The target was a DNA-binding helix-turn-helix protein from Lachnospiraceae.

Target sequence: MRKGQNMYFNQAEFGQRVKALRKENGYTLQQMADELNISYEHYKKIENGSHGCSIGLLLDISSFFDASTDYLLTGRSFETLHLQKQISSAQDILEGIMKSLK

Starting nanobody, numbered sequentially along the chain: QVQLVESGGGLVQSGDSLRLSCTASGRTFRLYVIGWYRQAPGKRRELVADIGFKGRANYADSVKGRFTISRDNTKDTVYLQMNSLKPEDTAVYYCNAERRPNGEQYWGKGTQVTVSS

Backbone model:
């Protein structure tokens, strides 16, 4: 059971994100299996969520599509989260400056 | 979009080895099957070898066992190791990037390989 619900692995959602990337880039299921050097049935099961993804295959998919592993695993981009933290820090600095102008 | 730069060509003697490099600039190198083609004077351009994202390679019969294609996706570079070179391997060698879903292709300017007797 998952609690806290910040980030956790959902195999079916992972498969749907991979499927979306494949379709966005115009690949058939067979072409993806060929590019990743796995069987058609193995790749098909990854997309439909009935088979887990090894770490090696995750890294191959991430590299192939130039999609972050955090996005593939969780649906969240840590790059976006990092940028949000930087923006928040800059806002704090600006607020401090504004208060000093008083 | 994708620019391909070949290097490593030259003049060698029969039996020598040579290693060609093809470096890509631009986005999505990983989405392309990278191939080496060659064209000798008066002949049509022919596939020598190609390689997919995970290293699945195909070779022309005339080079099997002598040439090895390899791919380093971290450097956006493909190599052709050419061993036991023969005078009939003399040609301009071209790098090609093909996007298989739509057939989009890019070509390098080529590098000359000359094998003397």
């Amino acid at each position: 059971m998952r609690k806290g619900q910040n980030m956790y692995f959902n195999q079916a959602e992972f498969g749907q994100r991979v499927k979306a990337l494949r379709k966005e880039n115009g690949y058939t299921l067979q072409q993806m299996a060929d590019e990743l050097n796995i069987s058609y049935e193995h790749y098909k099961k990854i997309e439909n969520g009935s088979h887990g993804c090894s770490i090696g295959l995750l890294l191959d998919i991430s590299s192939f599509f130039d999609a972050s592993t955090d996005y593939l695993l969780t649906g969240r981009s840590f790059e976006t989260l990092h940028l949000q933290k930087q923006i928040s820090s800059a806002q704090d600095i600006l607020e401090g400056i504004m208060k000093s102008l008083k | 979009q994708v620019q391909l730069v070949e290097s490593g060509g030259g003049l060698v003697q029969s039996g020598d080895s040579l290693r060609l490099s093809c470096t890509a600039s631009g986005r999505t190198f990983r989405l392309y099957v990278i191939g080496w083609y060659r064209q000798a004077p008066g002949k049509r351009r022919e596939l020598v070898a190609d390689i997919g994202f995970k290293g699945r390679a195909n070779y022309a019969d005339s080079v099997k066992g002598r040439f090895t294609i390899s791919r380093d996706n971290t450097k956006d570079t493909v190599y052709l190791q050419m061993n036991s070179l023969k005078p009939e391997d003399t040609a301009v060698y071209y790098c090609n990037a093909e996007r298989r879903p739509n057939g989009e292709q890019y070509w390098g300017k080529g590098t000359q390989v000359t094998v003397s007797s």

All structures and binding outcomes here were predicted by a model, and none was measured in an experiment.

The first round made two changes to the nanobody, I34→M in CDR1 and P101→A in CDR3, and predicted binding was sharply reduced. I34 had made no consistent contact with the target, while the ring of P101 had rested against the target's G26 and Y27. The variant could not be placed with confidence. Losing the proline's shape and stiffness may have mattered, but so may the change at 34. The starting design remained the running best.

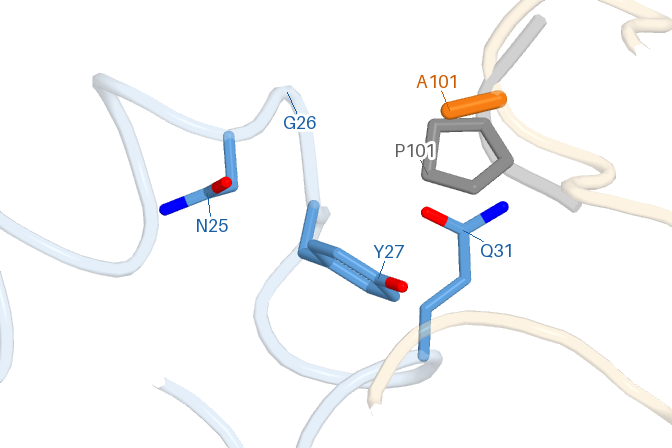
P101→A, laid onto the earlier pose near the target's N25, G26, Y27 and Q31, with the old side chain gray, the new one orange and target residues blue. In every panel, a dashed line is a polar contact in that particular model; the text follows the consensus of the predictions, so the two can differ.

Round two tried L31→V in CDR1, which was inferior by the score. The leucine had lain against the target's Y27 and F64, and its backbone had formed a hydrogen bond with Y27. Valine is also hydrophobic, but it is shorter and branches closer to the backbone. No reliable pose emerged, suggesting that this design, as it then stood, depended on the leucine's contacts. The leucine stayed.

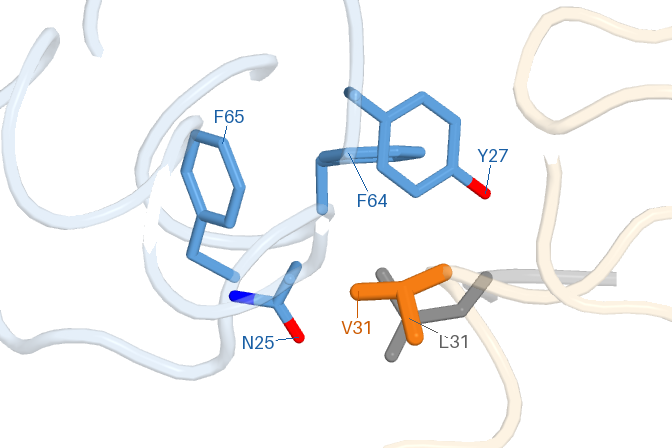
L31→V, with the target's N25, Y27, F64 and F65.

In round three the same position received L31→F, and predicted binding was greatly reduced. An aromatic ring might seem a natural partner for the target's Y27 and F64, which the leucine had touched, but the model found no convincing arrangement. Perhaps a broad, rigid ring fitted that spot less well than an aliphatic side chain. The change was dropped.

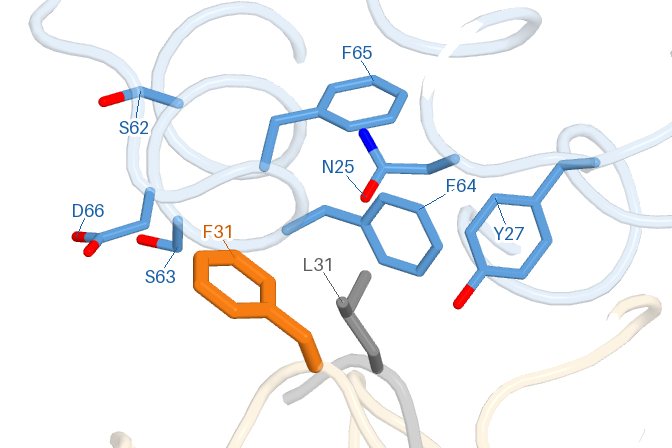
L31→F, with the target's N25, Y27 and S62 through D66.

Round four moved to CDR2 with F53→L, a variant far inferior by the score. F53 had packed against the target's helical residues D60, S63 and F64, with a hydrogen bond from its backbone to E35. Leucine kept the hydrophobic character but gave up the wide, flat face, and the pose became uncertain. The ring was probably needed to cover that patch, and it was retained.

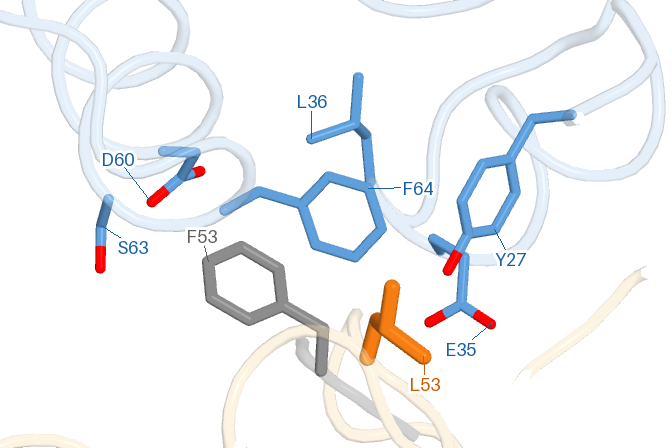
F53→L, laid onto the earlier pose, with the target's Y27, E35, L36, D60, S63 and F64.

Round five combined R30→K in CDR1 with R56→K in CDR2, and predicted binding was improved. R30 had hydrogen-bonded to the target's S63, including its backbone, and packed against S63 and F64. K30 preserved the S63 contacts, let go of F64 and added a salt bridge to the target's D66. At position 56, lysine kept the arginine's salt bridge to the target's D34, though not the packing against it.

Elsewhere, the binder's F53 gained contact with the target's E35, while its K54 lost contact with N37. The extra charge pair at D66 was a plausible source of the gain, but the two changes were not tested separately. Both were carried into the new running best.

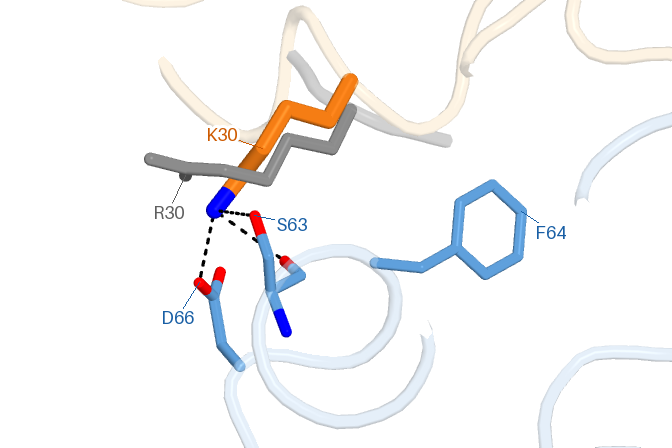
R30→K, with the target's S63, F64 and D66.

Round six paired V33→I in CDR1 with P101→N in CDR3, and the result was much inferior by the score. V33 had only grazed the target's E35, whereas P101 had sat against G26 and Y27. No dependable pose was found. Proline had now been replaced twice with a heavy predicted loss, which cast suspicion on its removal, although a second change had accompanied it each time. Neither change was kept.

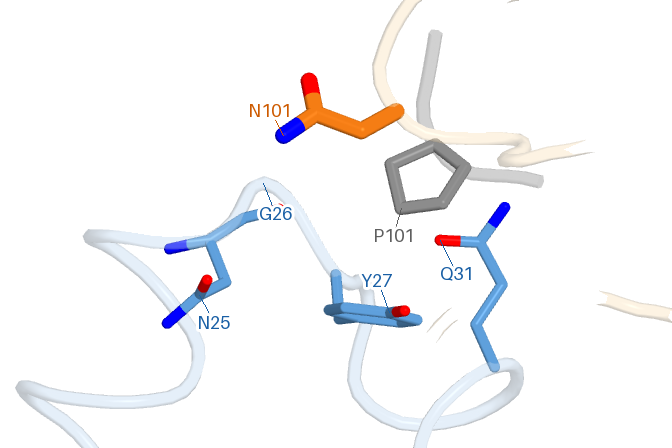
P101→N, laid onto the earlier pose, with the target's N25, G26, Y27 and Q31.

With K54→R in CDR2, the change in round seven, predicted binding was reduced. The lysine had packed along the target's E35, L36 and D60, formed a salt bridge with D60 and shared a backbone-to-backbone hydrogen bond with E35. Arginine kept both the bridge and the bond, and traded packing on E35 for packing on N37. So small a difference did not clearly explain the loss. Lysine remained in place.

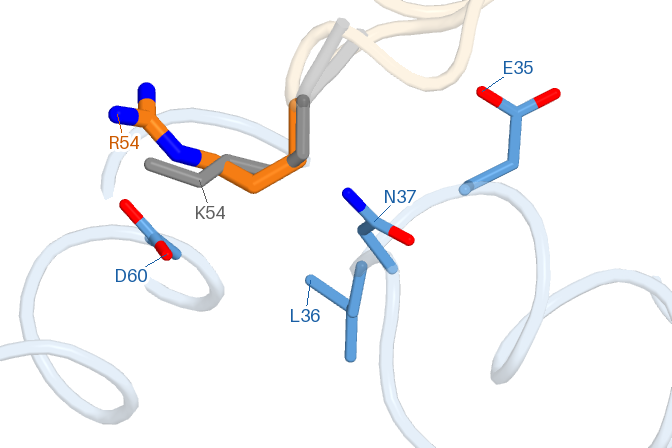
K54→R, with the target's E35, L36, N37 and D60.

Round eight tested L31→H in CDR1, and it proved far inferior by the score. It put a polar ring where leucine had met the target's Y27 and F64, and the model could not settle on a pose. Histidine and phenylalanine differ considerably in polarity, so their shared outcome suggested that a ring was the wrong shape here. The running best was unchanged.

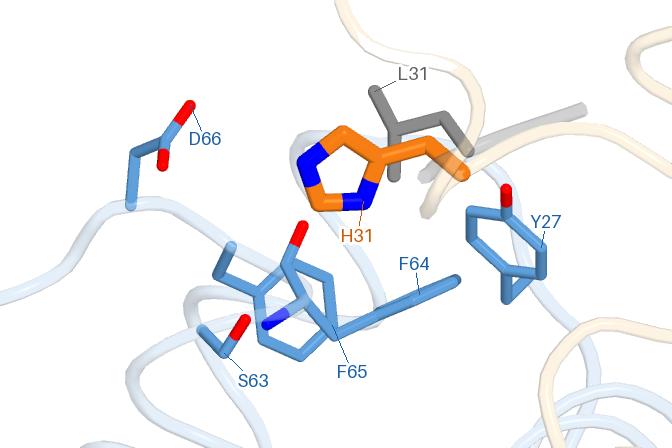
L31→H, laid onto the earlier pose, with the target's Y27 and S63 through D66.

In round nine, K54→L in CDR2 left predicted binding strongly reduced. Leucine could in principle imitate the lysine's hydrocarbon stem against the target's L36, but it had no charge to offer D60, and the complex was no longer modelled with confidence. Since arginine had at least preserved the pose, positive charge seemed important here, with lysine the better carrier. The leucine was discarded.

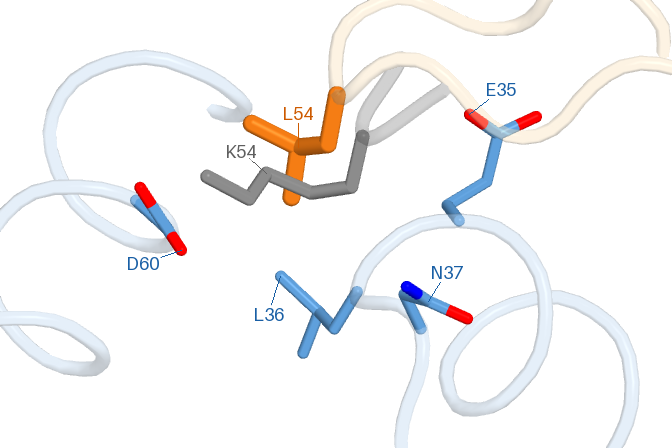
K54→L, with the target's E35, L36, N37 and D60.

Round ten made the change V33→R in CDR1, which was inferior by the score. Where valine had hardly reached the target's E35, arginine formed a salt bridge with it. The binder's K54 also regained contact with N37, and its R99 gained hydrogen bonds involving the target's Y27 and the backbone of F64.

At the same time, the binder's K30 lost its packing on the target's S63 and its hydrogen bond to that residue's backbone, and L31 lost its backbone hydrogen bond to Y27. The new salt bridge apparently came at the price of disturbing the rest of CDR1, and the valine stayed.

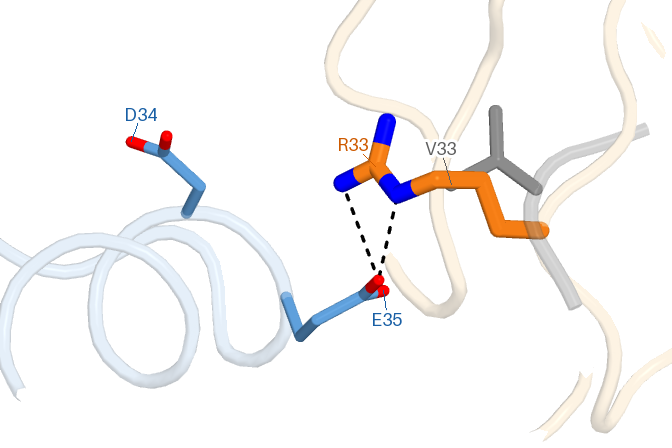
V33→R, with the target's D34 and E35.

Round eleven tried F53→V in CDR2, and predicted binding was severely reduced. In the running best, this phenylalanine touched the target's E35, L36, D60, S63 and F64. Valine offered even less surface than leucine had, and again no trustworthy pose resulted. Hydrophobicity alone did not seem enough to span this patch, so F53 was kept.

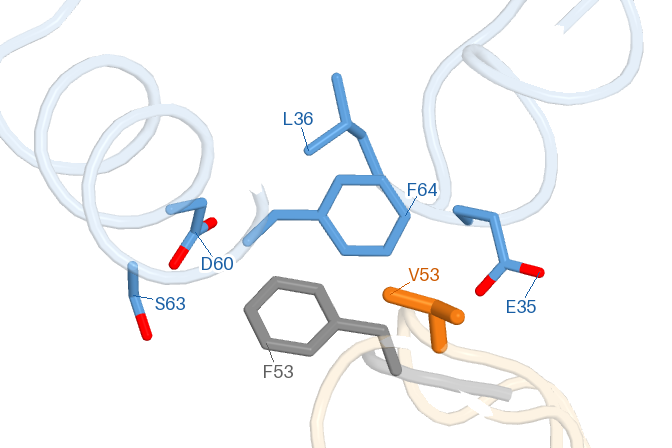
F53→V, laid onto the earlier pose, with the target's E35, L36, D60, S63 and F64.

For round twelve the change was K56→Y in CDR2, and the variant was greatly inferior by the score. The lysine's one contact had been its salt bridge to the target's D34, which a neutral tyrosine could not reproduce. The placement of the binder became unreliable. Both arginine and lysine had made that bridge, so the positive charge was probably what counted. K56 remained.

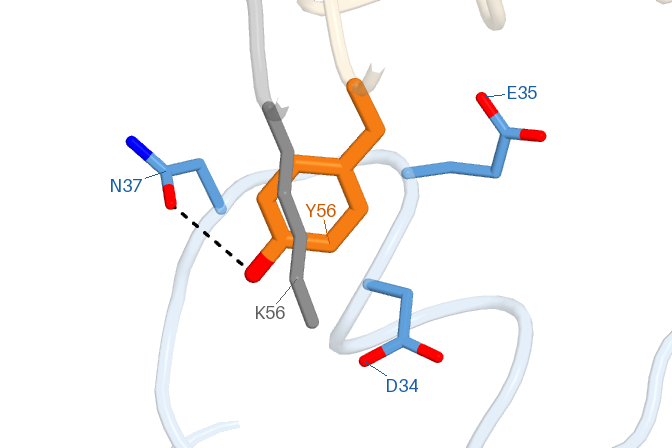
K56→Y, with the target's D34, E35 and N37.

Round thirteen brought together F53→L and K56→R, both in CDR2, and predicted binding was again much reduced. With no credible pose, neither the contacts of F53 nor the bridge from position 56 to the target's D34 could be confirmed. Arginine had made that bridge in the starting design, whereas F53→L had already caused a large loss by itself. The missing ring was therefore the likelier cause, and both changes were set aside.

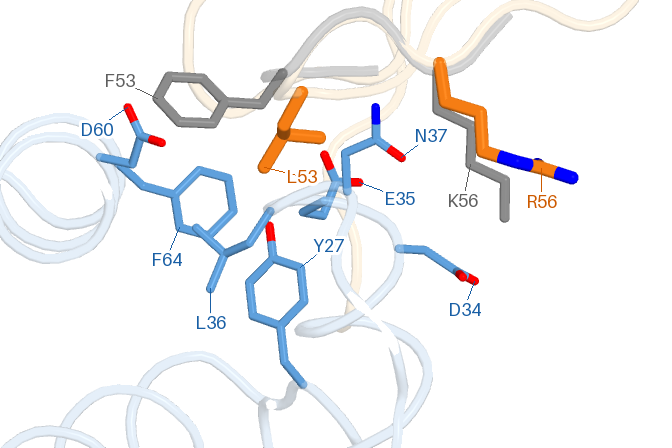
F53→L and K56→R, laid onto the earlier pose, with the target's Y27, D34 through N37, D60 and F64.

Round fourteen introduced R99→F in CDR3, a design superior by the score. The arginine had hydrogen-bonded to the backbone of the target's N25. Phenylalanine gave up that bond and packed against Y27 instead. In addition, the backbone of the binder's R100 formed a hydrogen bond with the target's Q31, and its K56 came into contact with N37. Setting one aromatic ring against another may have seated CDR3 better than the flexible arginine had. F99 joined the running best.

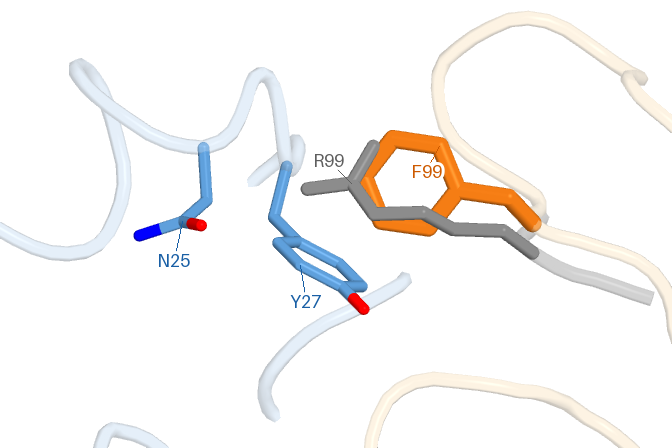
R99→F, with the target's N25 and Y27.

Round fifteen repeated L31→V in CDR1, and this time predicted binding was improved. Valine kept the contact with the target's F64 but lost both the packing on Y27 and the backbone hydrogen bond to it, so its own contacts did not account for the gain.

What differed from round two was the background, which now held K30, K56 and F99. Possibly F99, by covering the target's Y27, had made the leucine's extra reach unnecessary, although the role of the two lysines was not separated out. V31 was carried forward.

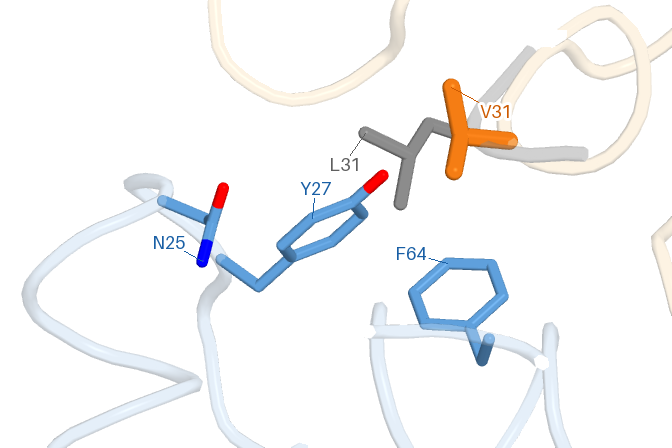
L31→V, with the target's N25, Y27 and F64.

In round sixteen, F99→V in CDR3 was far inferior by the score. The ring that had lain against the target's Y27 was gone, and no pose could be assigned with confidence. Valine was probably too short either to cover Y27 as phenylalanine had or to reach N25 as arginine had. The phenylalanine was kept.

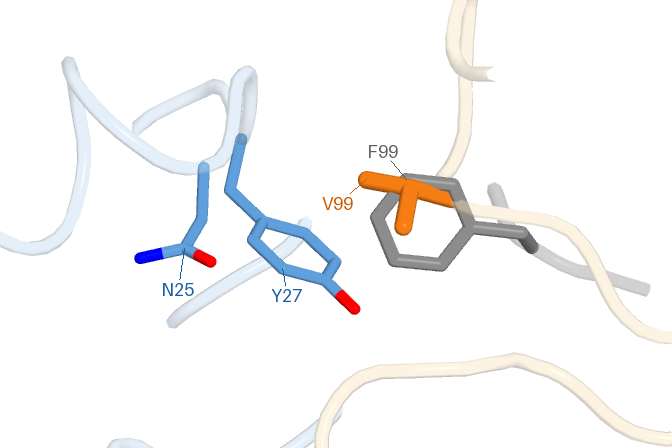
F99→V, with the target's N25 and Y27.

The best design overall was the one from round fifteen, carrying R30→K, L31→V, R56→K and R99→F. It was far superior to the start by the score, and its interface was predicted with confidence.

Its sequence: QVQLVESGGGLVQSGDSLRLSCTASGRTFKVYVIGWYRQAPGKRRELVADIGFKGKANYADSVKGRFTISRDNTKDTVYLQMNSLKPEDTAVYYCNAEFRPNGEQYWGKGTQVTVSS

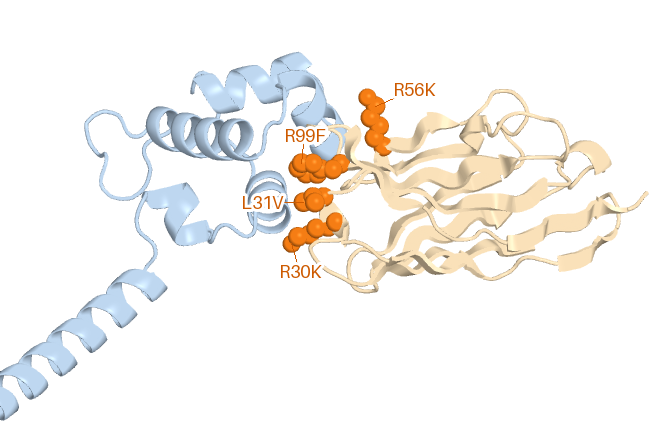
The whole final complex, with the target pale blue, the binder pale orange and the side chains that differ from the start as orange spheres.

Taken together, the predictions favored a binder that covered the target's aromatic residues and met its acidic ones with positive charges. Phenylalanine at binder position 53 lay across the target's E35, D60, S63 and F64, and phenylalanine at 99 met Y27. Proline at 101 rested on G26 and Y27, though it was never changed alone, and the backbone of the binder's R100 bonded to Q31. Position 31 suited an aliphatic side chain against F64, with valine preferred only once K30, K56 and F99 were present.

Three lysines supplied the charges: K30 for the target's D66, along with a hydrogen bond to the backbone of S63, K54 for D60 and K56 for D34. The preference for lysine over arginine was isolated only at 54. The predictions argued against smaller aliphatic residues at 53 or 99, rings at 31, uncharged replacements at 54 or 56, and an arginine at 33, whose added salt bridge came with the loss of neighboring contacts.